User: The target is the transcriptional regulator MraZ from Verrucomicrobiota.

Target sequence: MGKNGRKWRKNKNMSEISTEPNFYAGEFSKQLDEKRRVTIPAKWRFKGDEAENSYLAIPTTYGSISVMPPQMIADLHSKISKISMANPAKRKALSKFLSKSCTFGCDKQGRIMLGETILSHVGIAKDVCLVGMGATFEIWNPETRAKWLGESSEQDEVALLEELGL

Starting minibinder: SIGRMFLDESREAFEEARRNGDVNAYNNGVWKFSLAVIYIVDEQSDELADPALELMEELAAQNPSMARRLRRLARPLQ

In silico complex, binder last:
């Protein structure tokens, strides 16, 4: 019997809501508990998001943690495998981000536990902001995010909306 | 080398998992091992191929349910 389609679904009806999140949206202020855990919003939970390789966290270049679900982890691994040997600067730069990456899963209460190293890297001690980014979500120090948002200009924002036809 | 860095990181994560019974540390070790294989092949680090295969076989023996996955991840070294 051949494969039924994508590795995270058994049927081919991919245009409707599934047991996996299709889109991460929203912004949520939360706090880490004493074991560095934070509850994932119920809307972002999906079947199979418990333990093992449910999420990969990687720091971004602008001060947040990007969190990817399993399909994107596989895609990233494939892309890393294809980086050209002729570009050692790219491979070195990429290794700095991958060195701080870690995987985790939700527990039964829907909490994820974040590694101390990646939290220190982005300056998170207790307060966090979870931000949906469509295919991924991000975890921020709220103060860092406020500074980052304040650096954008109104002209840049208008130009982006015009590119999107809005 | 970058391959050695990730191989060392994978060993550290697997040892942490053994000490603490931590499935997240084990999964992180597998992730780091997969990166190590990519960079060992990319860098053509012949001296690291056998150490990485030895680590894979040790882990497969300790975790028979994971043996097929671990051997698949290490296939480019063989």

All structures and outcomes here are computed predictions, not measurements. How does the binder mutant p.Ile38Gln fare?

Advisor: Predicted affinity falls sharply. Ile38, on the binder's second helix, rests against the target's His77, Ile80 and Ser81. The mutant has no reliable pose, but a polar amide probably suits this partly hydrophobic patch poorly.

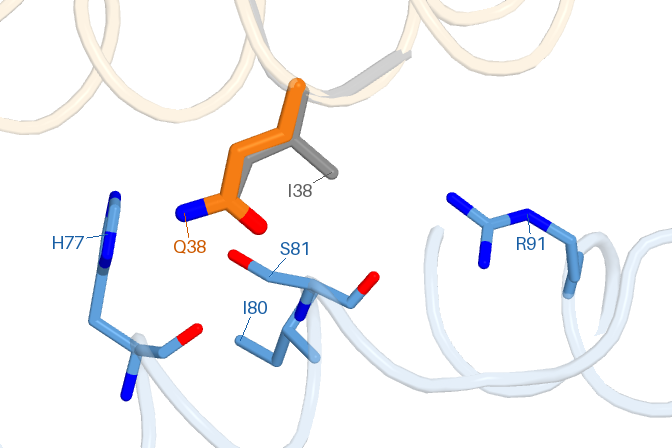
p.Ile38Gln overlaid on the earlier pose, with the old side chain gray, the new one orange, and target His77, Ile80, Ser81 and Arg91 blue. These views use one predicted model apiece and draw its polar contacts as dashes; the discussion ignores those that don't recur across predictions.

User: What about p.Tyr39Glu?

Advisor: It is predicted to destabilize the complex severely. The binder's Tyr39, also on helix 2, lies against target Arg91 and hydrogen-bonds to its backbone. Glutamate could in principle pair with arginine, yet no dependable arrangement emerges, suggesting that charge cannot replace the ring's packing.

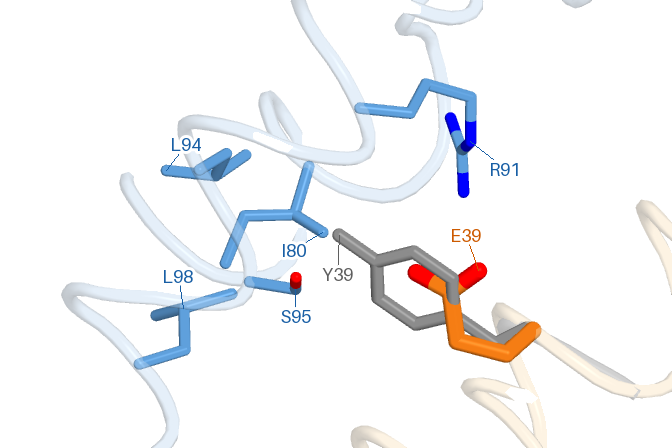
p.Tyr39Glu superimposed on the earlier pose, near target Arg91, Leu94, Ser95 and Leu98.

User: What does p.Leu35Trp do?

Advisor: Predicted affinity is lower. Leu35, in the middle of the binder's helix 2, touches target Leu98. The mutant cannot be placed with confidence; the much larger indole may crowd a space that fits leucine.

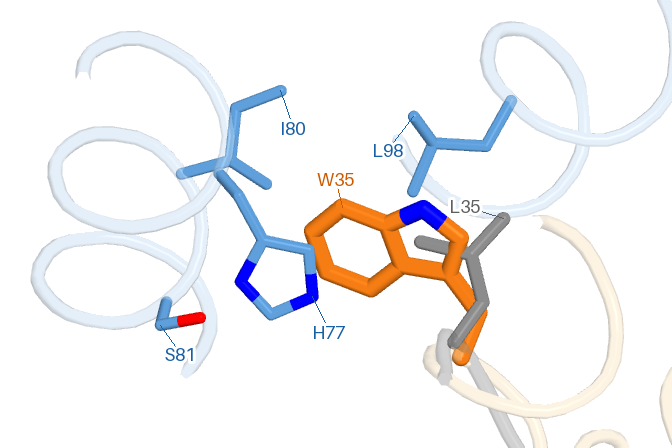
p.Leu35Trp with target His77, Ile80, Ser81 and Leu98.

User: And p.Ile2Leu?

Advisor: Predicted affinity is about the same. On the binder's first helix, leucine keeps isoleucine's contact with target Ser95 and also reaches Arg91. Other contacts shift both ways: binder Ser34 gains a backbone hydrogen bond to target His77, while binder Trp31 stops touching that histidine. The starting design remains the running best.

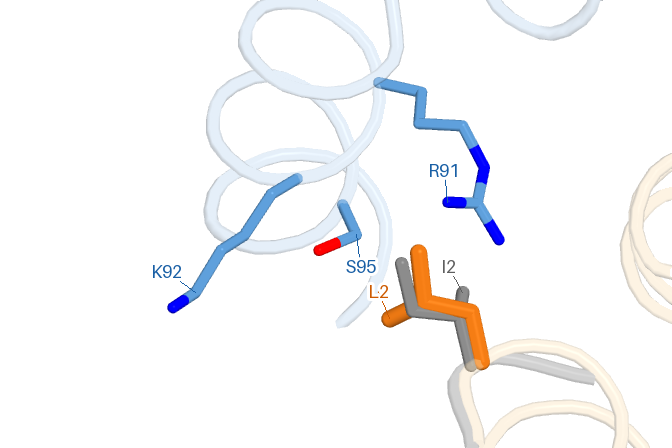
p.Ile2Leu beside target Arg91, Lys92 and Ser95.

User: How does p.Trp31Ile compare?

Advisor: This substitution is expected to reduce affinity greatly. From helix 2, the binder's Trp31 spans target Leu56, Ile73, His77 and Thr103 and hydrogen-bonds to Ser101. The mutant yields no trustworthy pose. Isoleucine is hydrophobic too, but its side chain cannot make that bond and is probably too small to fill the site.

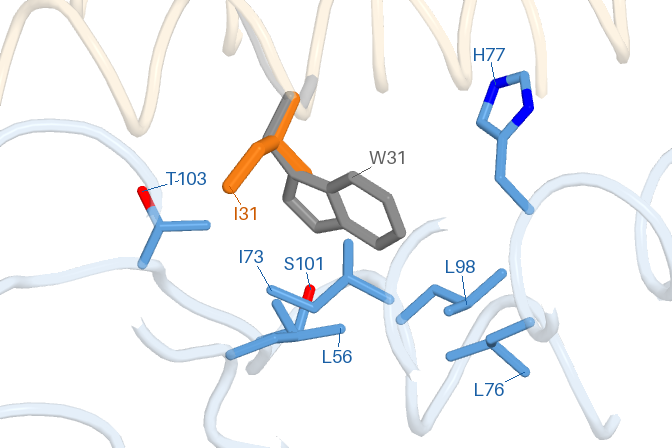
p.Trp31Ile overlaid on the earlier pose, among target Leu56, Ile73, His77, Ser101 and Thr103.

User: What happens with p.Phe6Leu?

Advisor: Predicted affinity falls. The binder's Phe6, on helix 1, covers Ser95, Leu98 and Ser99 of a target helix. Leucine presumably covers less of that surface, though its placement is uncertain.

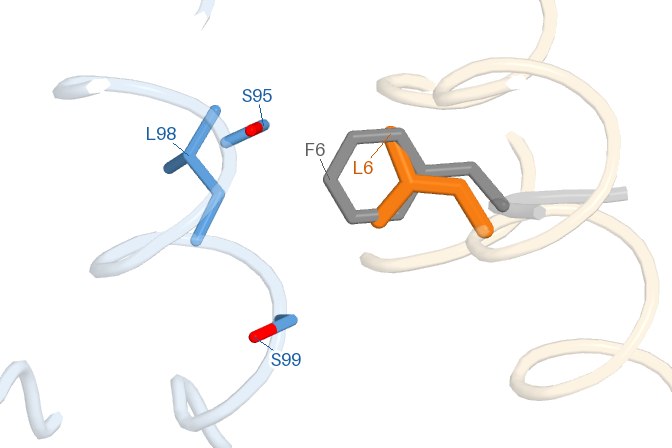
p.Phe6Leu facing target Ser95, Leu98 and Ser99.

User: And p.Glu9Met?

Advisor: Predicted affinity rises, making this mutant the running best. Glu9, on the binder's helix 1, hydrogen-bonds to target Ser99, whereas methionine packs against it. A likely explanation is that the hydrogen bond does not repay the cost of partly removing a carboxylate from water.

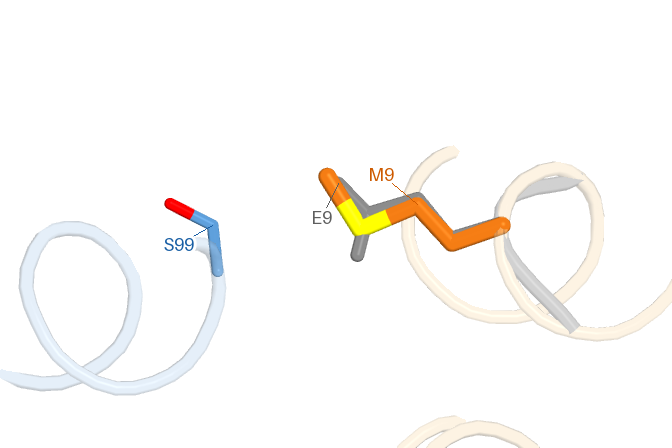
p.Glu9Met at target Ser99, with the old binder overlaid on the new pose.

User: With Met9 in place, what does p.Trp31Phe do?

Advisor: It is predicted to destabilize the complex. Phenylalanine still touches target Leu56 and Ile73, but loses tryptophan's contacts with His77, Ser101 and Thr103. Binder Lys32 gains a bond to the side chain of target Ser101 but releases the backbone of Leu98 and Ser99, and binder Asn28 loses a bond to the backbone of target Thr103. The penalty is milder than with isoleucine, so a smaller aromatic ring seems to do part of the indole's job.

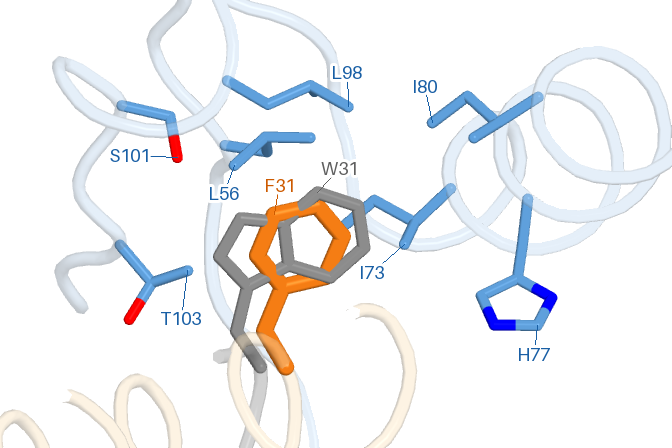
p.Trp31Phe among target Leu56, Ile73, His77, Ser101 and Thr103.

User: What about p.Asn63Arg?

Advisor: It is expected to enhance affinity, and joins Met9 in the running best. Asn63 sits in a binder loop with no persistent target contact, and arginine only grazes target Ala51. Elsewhere, binder Asp42 gains a hydrogen bond to target Ser84. The local contact explains little, although the positive charge may complement the target's nearby Glu50 and Glu52.

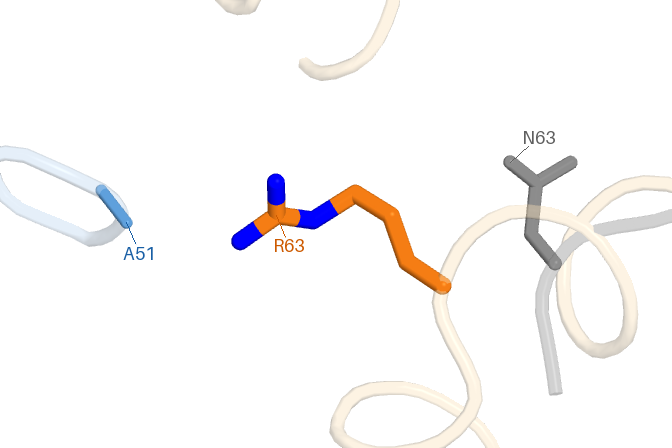
p.Asn63Arg near target Ala51.

User: How does p.Asn27Asp fare?

Advisor: Predicted affinity is far lower. In the running best, Asn27 on helix 2 hydrogen-bonds to target Ser54; with aspartate, no convincing complex is modelled. The shape hardly changes, but aspartate lacks the amide's hydrogen-bond donor, and its charge may be repelled by the target's acidic loop around Glu52.

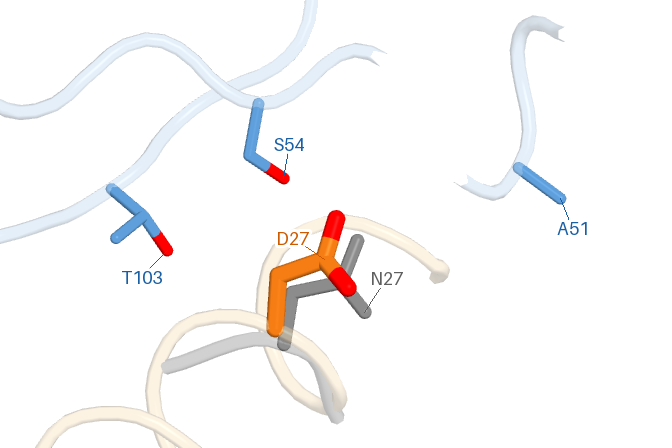
p.Asn27Asp superimposed on the earlier pose, with target Ala51, Ser54 and Thr103.

User: And p.Tyr39Phe?

Advisor: This one is predicted to stabilize the complex, so the running best now carries Phe39 as well. Removing the hydroxyl gives up the hydrogen bond to the backbone of target Arg91, but the ring stays against that residue and touches Leu98 in place of Ser95. Binder Ile2 also reaches target Arg91. Together with the glutamate mutant, this suggests that ring packing matters more here than polar bonding.

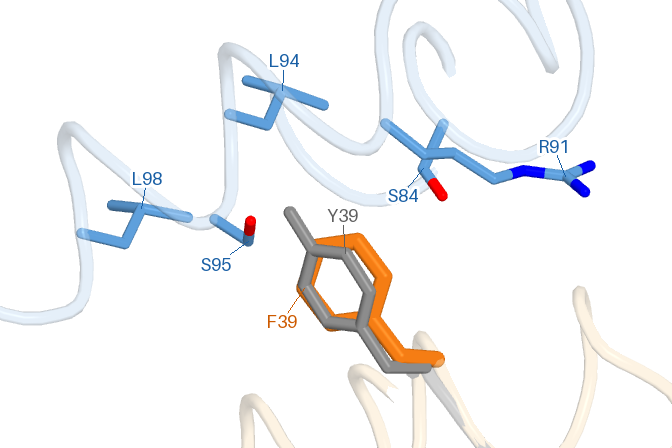
p.Tyr39Phe with target Arg91, Leu94, Ser95 and Leu98.

User: What is the effect of p.Lys32Phe?

Advisor: Predicted affinity falls steeply. The binder's Lys32, on helix 2, hydrogen-bonds to the backbone of target Leu98, Ser99 and Ser101, where a helix ends and carbonyl oxygens are available. Phenylalanine's ring cannot donate such bonds, which probably explains the loss, although the mutant's pose is unresolved.

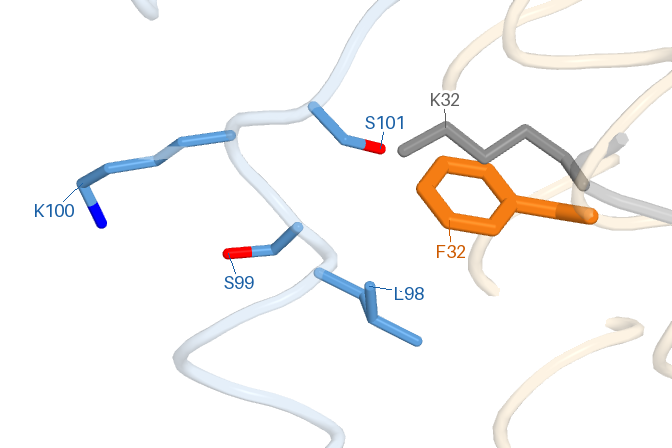
p.Lys32Phe beside target Leu98, Ser99, Lys100 and Ser101.

User: What about p.Arg75Glu?

Advisor: Predicted affinity is essentially unchanged, and the running best keeps Arg75. Neither side chain makes lasting contact with the target from this spot on the binder's fourth helix, which may be why a charge reversal is tolerated.

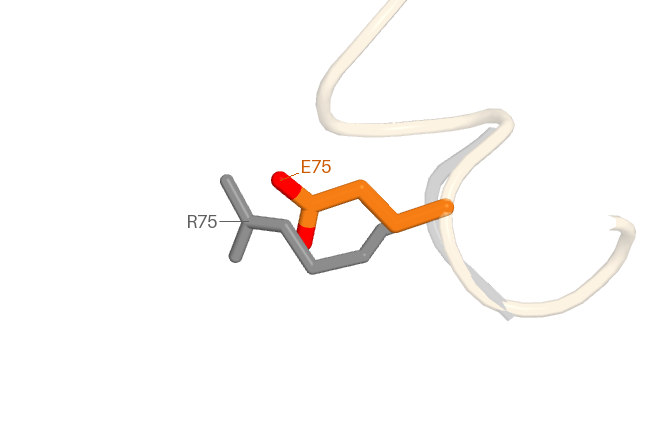
p.Arg75Glu, with no target residue close enough to show.

User: How does p.Asn28Thr compare?

Advisor: Little change in affinity is expected, so Asn28 stays. On the binder's helix 2, asparagine lies against target Cys102 and Thr103 and hydrogen-bonds to the latter. Threonine loses that packing but keeps the bonding and adds a link between its side chain and that of Thr103. New contacts elsewhere, including binder Trp31 with target Ile80 and binder Met66 with target Glu52, bring no clear net benefit.

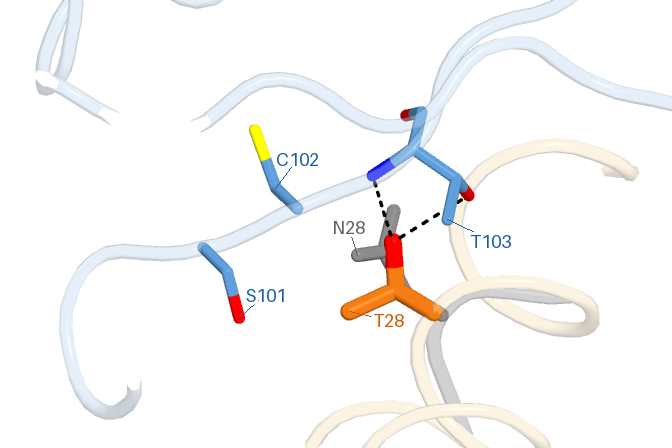
p.Asn28Thr against target Ser101, Cys102 and Thr103.

User: And p.Met5Leu?

Advisor: Predicted affinity holds roughly level, and the substitution is not kept. Met5, on the binder's helix 1, touches target Ser99, while leucine has no consistent partner. Binder Arg63 gains a salt bridge with target Glu52, possibly offsetting that loss.

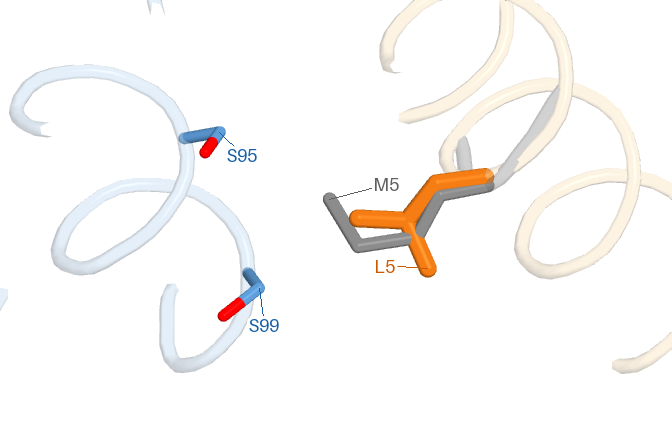
p.Met5Leu near target Ser95 and Ser99.

User: Which design is best overall?

Advisor: It is p.Glu9Met/p.Asn63Arg/p.Tyr39Phe, whose predicted affinity is much higher than the starting design's and whose interface is modelled with confidence.

Its sequence: SIGRMFLDMSREAFEEARRNGDVNAYNNGVWKFSLAVIFIVDEQSDELADPALELMEELAAQRPSMARRLRRLARPLQ

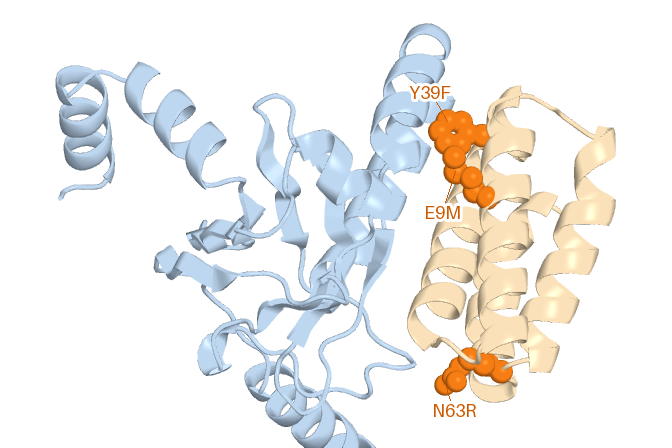
The whole complex, with the target pale blue, the binder pale orange, and the side chains of p.Glu9Met/p.Asn63Arg/p.Tyr39Phe as orange spheres.

User: What does this target want from a binder?

Advisor: The predictions favor an interface carried by the binder's helix 2. Its nonpolar face does best with tryptophan at 31 against target Leu56, Ile73 and His77, leucine at 35 against Leu98, isoleucine at 38 against Ile80, and phenylalanine at 39 against Arg91 and Leu98. The same helix supplies the polar anchors: lysine at 32, donating hydrogen bonds to the target backbone, and neutral asparagine at 27, beside the target's acidic loop.

Around this core, the predictions favor phenylalanine at binder position 6, methionine over glutamate at 9, and arginine at 63. Positions 2, 5, 28 and 75 each tolerate the one alternative tried.

They argue against smaller side chains at 6 or 31, a bulky ring at 35, a polar amide at 38, negative charge at 27 or 39, and an aromatic ring in place of the amine at 32.